Designing a nanobody against acylphosphatase

Target, acylphosphatase: MEKAWAHLFIKGRVQGVFFRAFTRNVAVKLGLNGWVKNLYDGSVEAVFEGDKELIGQAIEHCRMGPPGAYVDDIEVTWEGYSGRERGFEVRY

Starting nanobody, numbered sequentially like the target: QVQLVESGGGSVQAGGSLRLSCAASGSTSGIRIMGWYRQAPGKQRELVAAITRVGFAKYADFVKGRFTISRDNAKNTVYLQMNSLKPEDTAVYYCKATALIPGRPYKWTDYWGQGTQVTVSS

All structures and binding changes here are computed predictions, and none has been confirmed by measurement.

The starting nanobody is the incumbent, or best design so far. Its P105, in CDR3, only grazes target V76. Does P105->L outperform the incumbent at binding?

Prediction: No, they perform alike, so the incumbent stays. Leucine finds no lasting contact, which suggests a peripheral position.

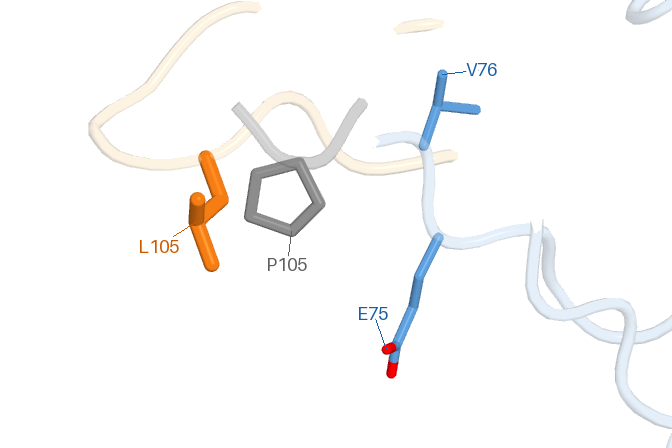
P105->L near target E75 and V76, with the old side chain gray, the new one orange and target residues blue. Dashes in these pictures mark polar contacts in a single prediction; the text goes by what most predictions agree on, which may be fewer bonds.

T52 in CDR2 rests against target M64, and W108 in CDR3 against target I59 and R63. Is it true that T52->Y/W108->E would impair recognition?

Prediction: True, and severely. The model cannot place this nanobody reliably. Tyrosine may crowd the interface, or glutamate may be a poor substitute for a large ring, but the effects cannot be separated.

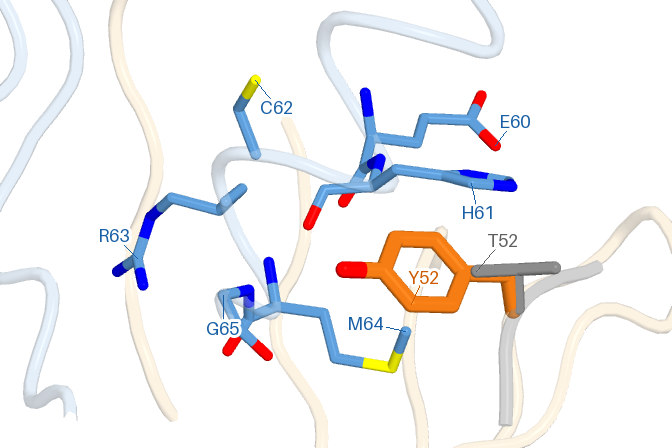
T52->Y laid onto the earlier pose, beside target E60 through G65.

Would one anticipate weaker binding from P105->M, at the proline that brushes target V76?

Prediction: No, comparable binding is anticipated, and the incumbent stays. Methionine, like leucine, gains no steady hold, so a longer nonpolar side chain seems to offer little here.

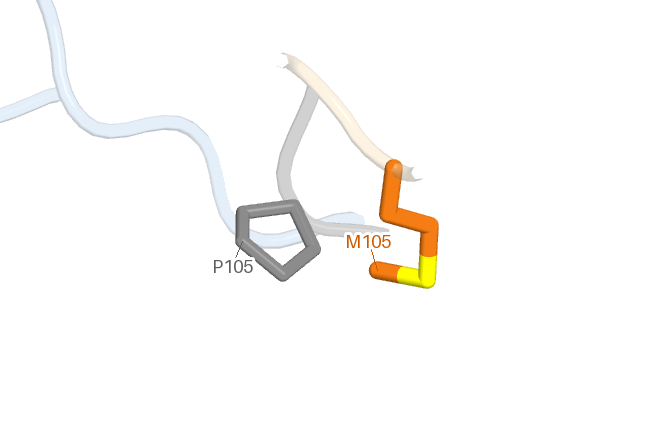
P105->M, with the old binder laid onto the new pose and no target residue close enough to draw.

R32 in CDR1 lies against target E60 and forms a salt bridge with it, while D110 in CDR3 pairs with target R63. Does R32->N/D110->S outperform the incumbent?

Prediction: No, it falls far short, with no dependable binding arrangement. Both charge pairs are removed together, so either loss could be responsible.

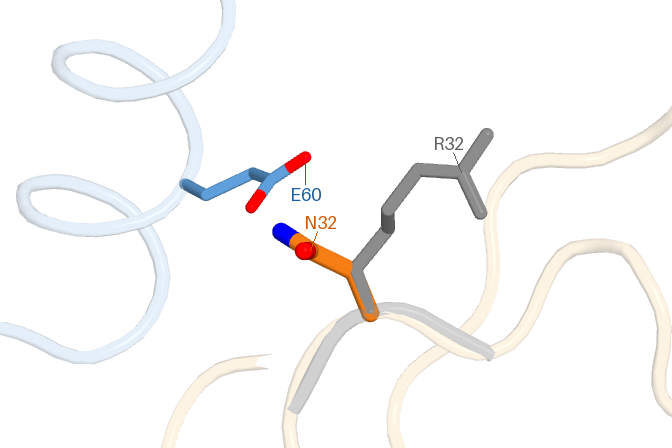
R32->N laid onto the earlier pose, near target E60.

R32->M/D110->N replaces the same partners of target E60 and R63. Would this impair recognition?

Prediction: Yes, greatly, and the pose is again uncertain. Methionine keeps much of arginine's length and asparagine keeps aspartate's shape, hinting that charge matters at one or both sites.

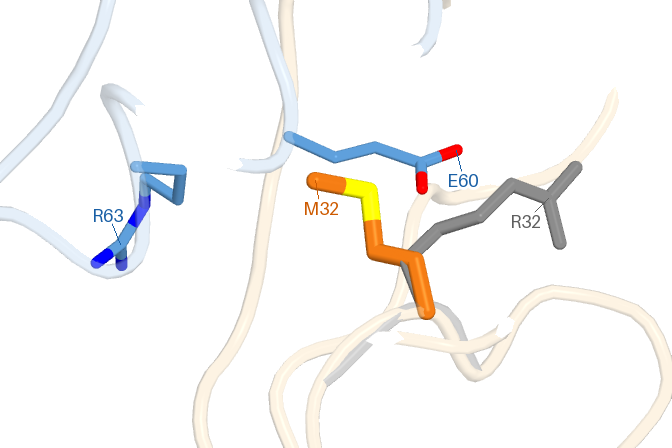
R32->M laid onto the earlier pose, near target E60 and R63.

R32->Q/Y59->Q changes the arginine paired with target E60 and a CDR2 tyrosine that skims target P67. Would one anticipate weaker binding?

Prediction: Yes, much weaker, with no trustworthy placement. Glutamine cannot form the salt bridge, but losing the tyrosine might also unsettle the nanobody itself.

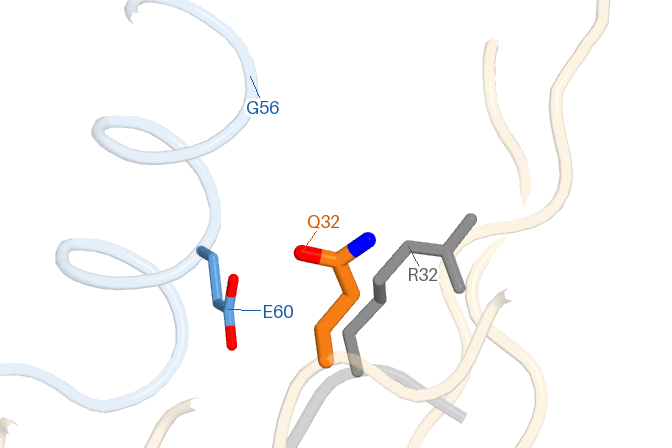
R32->Q with target G56 and E60.

Y59 has only that faint contact with target P67, whereas Y106 in CDR3 lies against target V76 and W78 and hydrogen-bonds to W78. Does Y59->F/Y106->L outperform the incumbent?

Prediction: No, they perform alike, and neither mutation is kept. F59 still skims P67, and L106 has no lasting contact. The tyrosine's contacts may be dispensable, or offset by a new hydrogen bond from nanobody W108 to the backbone of target I74.

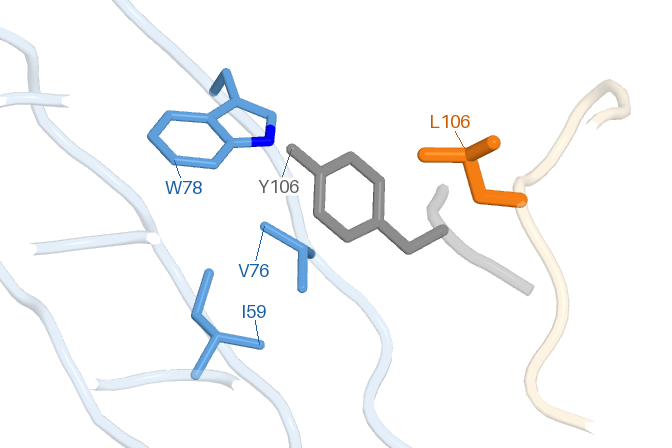
Y106->L with target I59, V76 and W78.

K58 in CDR2 hydrogen-bonds to the backbone of target M64, G65 and P66, and lies along these residues and P67. W108 sits against target I59 and R63. Is it true that K58->Q/W108->F would impair recognition?

Prediction: Not true; recognition improves, and this becomes the incumbent. Q58 gives up the hydrogen bonds but still rests on M64 and P67. F108 keeps the tryptophan's partners and adds target E60, while nanobody Y106 reaches target G56. The smaller ring may let CDR3 settle better, though either mutation could explain the gain.

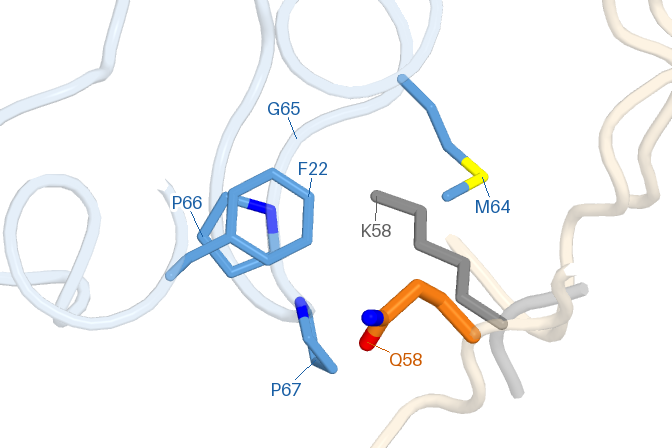
K58->Q with target F22, M64, G65, P66 and P67.

In this incumbent, V54 in CDR2 has no stable contact with the target. Would one anticipate weaker binding from V54->Y?

Prediction: No, far better binding is anticipated, and the mutation is carried forward. Tyrosine spreads across target Q57, E60 and H61, probably covering helix surface that valine cannot reach. Although nanobody F108 leaves target I59, nanobody T52 now meets H61 and nanobody R53 forms a salt bridge with E60.

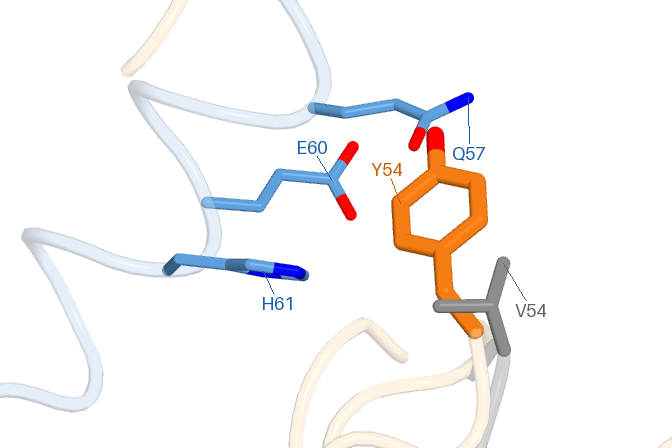
V54->Y with target Q57, E60 and H61.

R53->K changes the CDR2 arginine that now pairs with target E60. Does it outperform the incumbent?

Prediction: No, it underperforms. Lysine keeps the charge but makes no steady contact, and nanobody T52 and Y54 both lose target H61. Arginine's longer reach and broad, hydrogen-bonding tip probably help hold the loop against the helix.

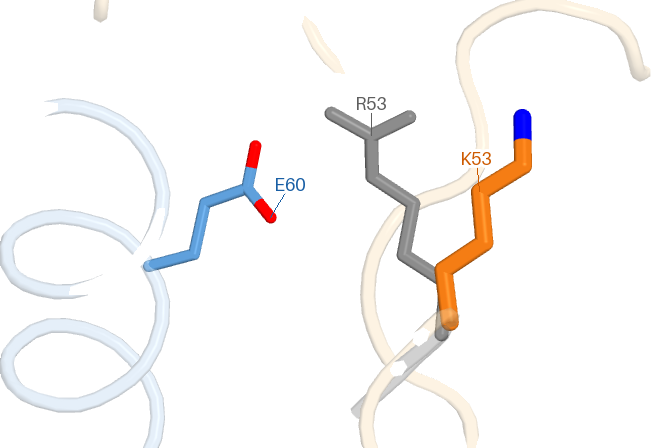
R53->K with target E60.

R32 and D110 still form salt bridges with target E60 and R63, respectively. Would R32->Y/D110->Q impair recognition?

Prediction: Yes, severely, and no convincing pose emerges. Every design that replaces D110 has fared this way, but each also changes R32, so the aspartate's own share is unresolved.

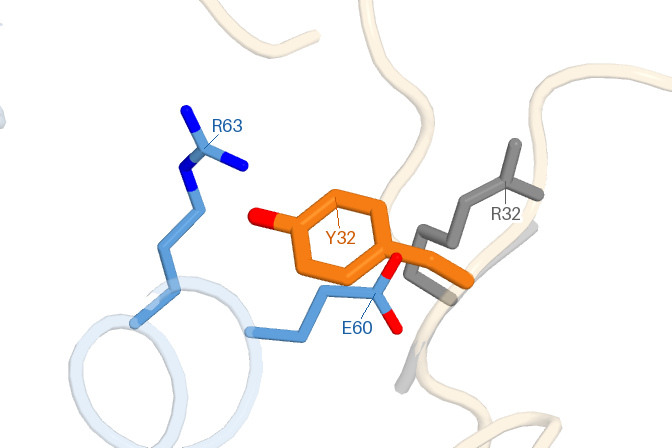
R32->Y with target E60 and R63.

Y54 covers target Q57, E60 and H61, and its CDR2 neighbor F56 leans on target K29 and H61. Would one anticipate weaker binding from Y54->N/F56->E?

Prediction: Yes, much weaker. N54 only hydrogen-bonds to Q57, while E56 touches and hydrogen-bonds to H61 but loses K29. The new polar bonds apparently cannot repay the loss of broad aromatic packing.

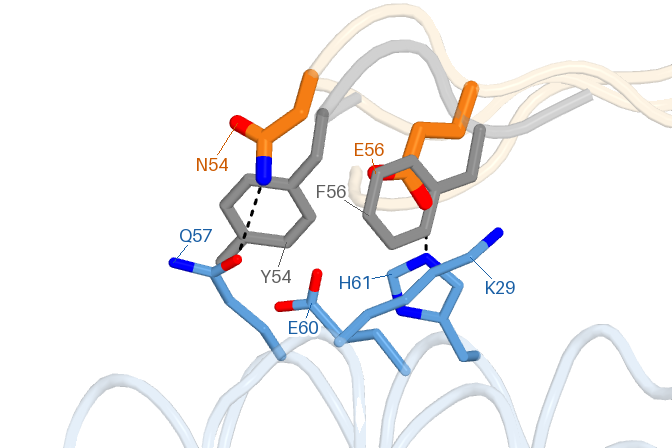
Y54->N/F56->E with target K29, Q57, E60 and H61.

R32->S replaces only the CDR1 arginine that lies against target E60 and pairs with its charge. Does it outperform the incumbent?

Prediction: Yes, it outperforms and becomes the incumbent. Serine hydrogen-bonds to E60, and nanobody Y54 now does too. With R53 already supplying a positive charge, a small hydroxyl side chain may leave more room around the glutamate. The earlier losses involving R32 may therefore reflect the accompanying mutations, the larger replacements or, in the earliest cases, the missing R53 bridge.

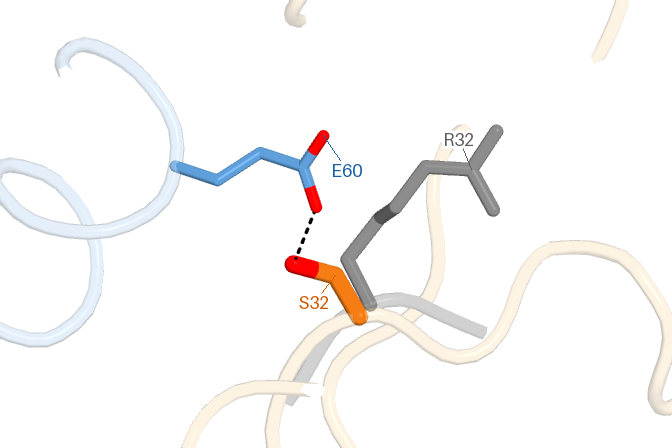
R32->S with target E60.

S32 hydrogen-bonds to target E60, and R53 forms a salt bridge with it. Is it true that S32->R/R53->Y would impair recognition?

Prediction: True, by a wide margin. R32 regains its salt bridge, but Y53 finds no steady partner. Nanobody T52 loses its hydrogen bond to target H61, Y54 leaves that histidine, and F56 leaves target K29. A charge supplied from CDR1 seems unable to replace one anchoring CDR2.

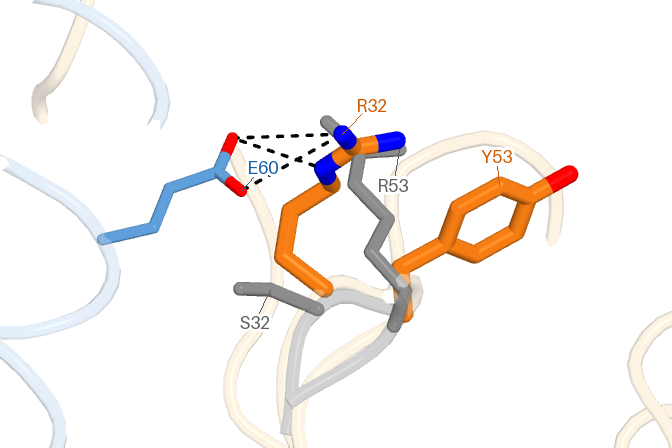
S32->R/R53->Y with target E60.

Would one anticipate weaker binding from R53->F alone, at the arginine bridging to target E60?

Prediction: Yes, far weaker, and the model no longer settles on a pose. Phenylalanine offers the glutamate neither charge nor hydrogen bonds. Together with the lysine result, this points to a specific preference for arginine.

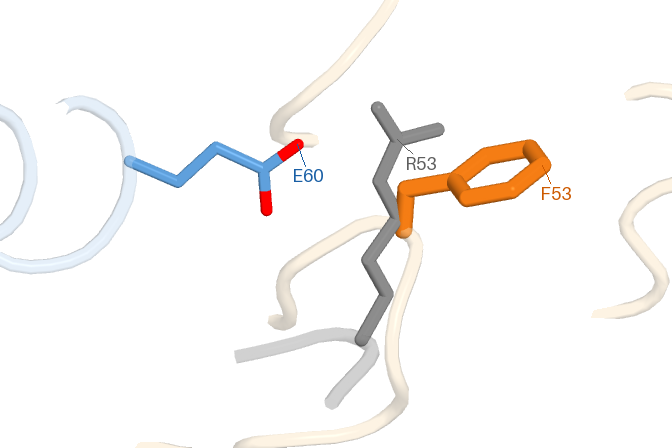
R53->F with target E60.

S32 donates its hydrogen bond to target E60, and T98 in CDR3 rests against target R63. Does S32->R/T98->V outperform the incumbent?

Prediction: No, it underperforms badly. R32 pairs with E60 and V98 still touches R63, but the hydrogen bonds from nanobody T52 to target H61 and from Y54 to E60 disappear. Undoing the serine gain probably explains part of the drop. Threonine's hydroxyl may matter too, though its contacts do not show why.

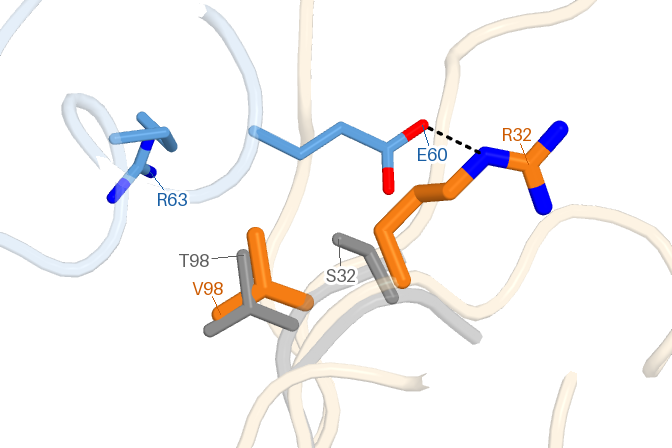
S32->R/T98->V with target E60 and R63.

Y54 lies across target Q57, E60 and H61 and hydrogen-bonds to E60. Would Y54->I impair recognition?

Prediction: Yes, greatly. Isoleucine reaches only Q57, and nanobody T52 loses its hydrogen bond to H61. As with valine, a branched nonpolar side chain seems a poor substitute for tyrosine's long, flat ring and hydroxyl.

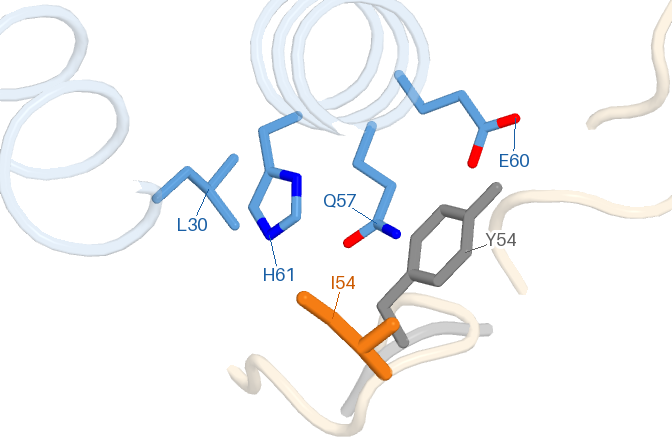
Y54->I with target L30, Q57, E60 and H61.

T52 nestles against target H61 and M64 and hydrogen-bonds to H61, while Y59 remains at the fringe of target P67. Would one anticipate weaker binding from T52->D/Y59->D?

Prediction: Yes, weaker binding is anticipated, so the incumbent stays. D52 keeps the hydrogen bond but loses the packing, and D59 hardly meets P67. A charge beside nonpolar M64 may be unfavorable, although the change at 59 could also contribute.

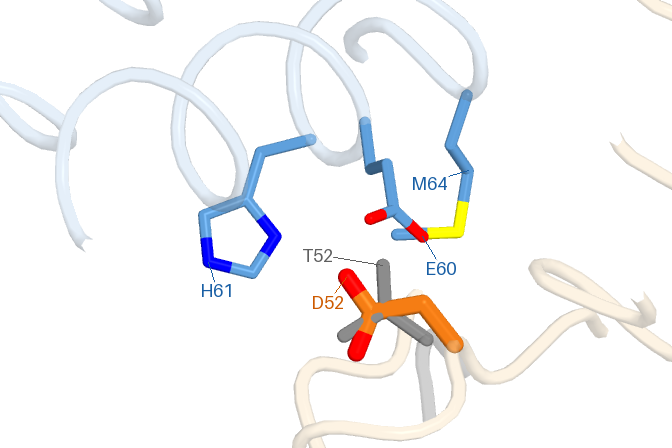
T52->D with target E60, H61 and M64.

The best design overall carries R32->S/V54->Y/K58->Q/W108->F. It has a confidently modelled interface and is predicted to bind far better than the starting nanobody.

Final sequence: QVQLVESGGGSVQAGGSLRLSCAASGSTSGISIMGWYRQAPGKQRELVAAITRYGFAQYADFVKGRFTISRDNAKNTVYLQMNSLKPEDTAVYYCKATALIPGRPYKFTDYWGQGTQVTVSS

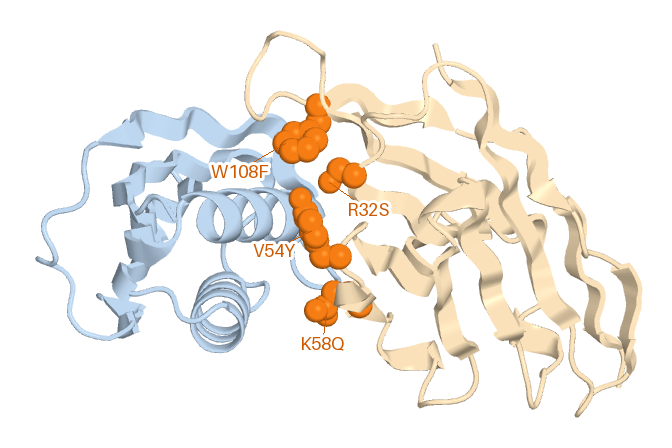
The final complex, with the target pale blue, the nanobody pale orange and side chains that differ from the start as orange spheres.

What does this target want from a binder? The predictions favor a close fit along its helix from Q57 to M64, centered on E60. The best-supported nanobody choices are tyrosine at 54 to cover the helix, arginine at 53 to pair with E60, and a small serine at 32 to hydrogen-bond to it.

Other preferences come from paired mutations and are less certain. The predictions favor nanobody T52 and aromatic F56 against target H61 and M64, and neutral Q58 against target F22, M64 and P67. Around target R63, they favor a phenylalanine ring at 108, threonine at 98 and a negative aspartate at 110.

They argue against replacing R53, even with lysine, shrinking Y54, or restoring arginine at 32. Designs with acidic residues at 52, 56 or 108, or without D110, also fare poorly, though always alongside another mutation. Larger nonpolar side chains at 105 bring no predicted benefit.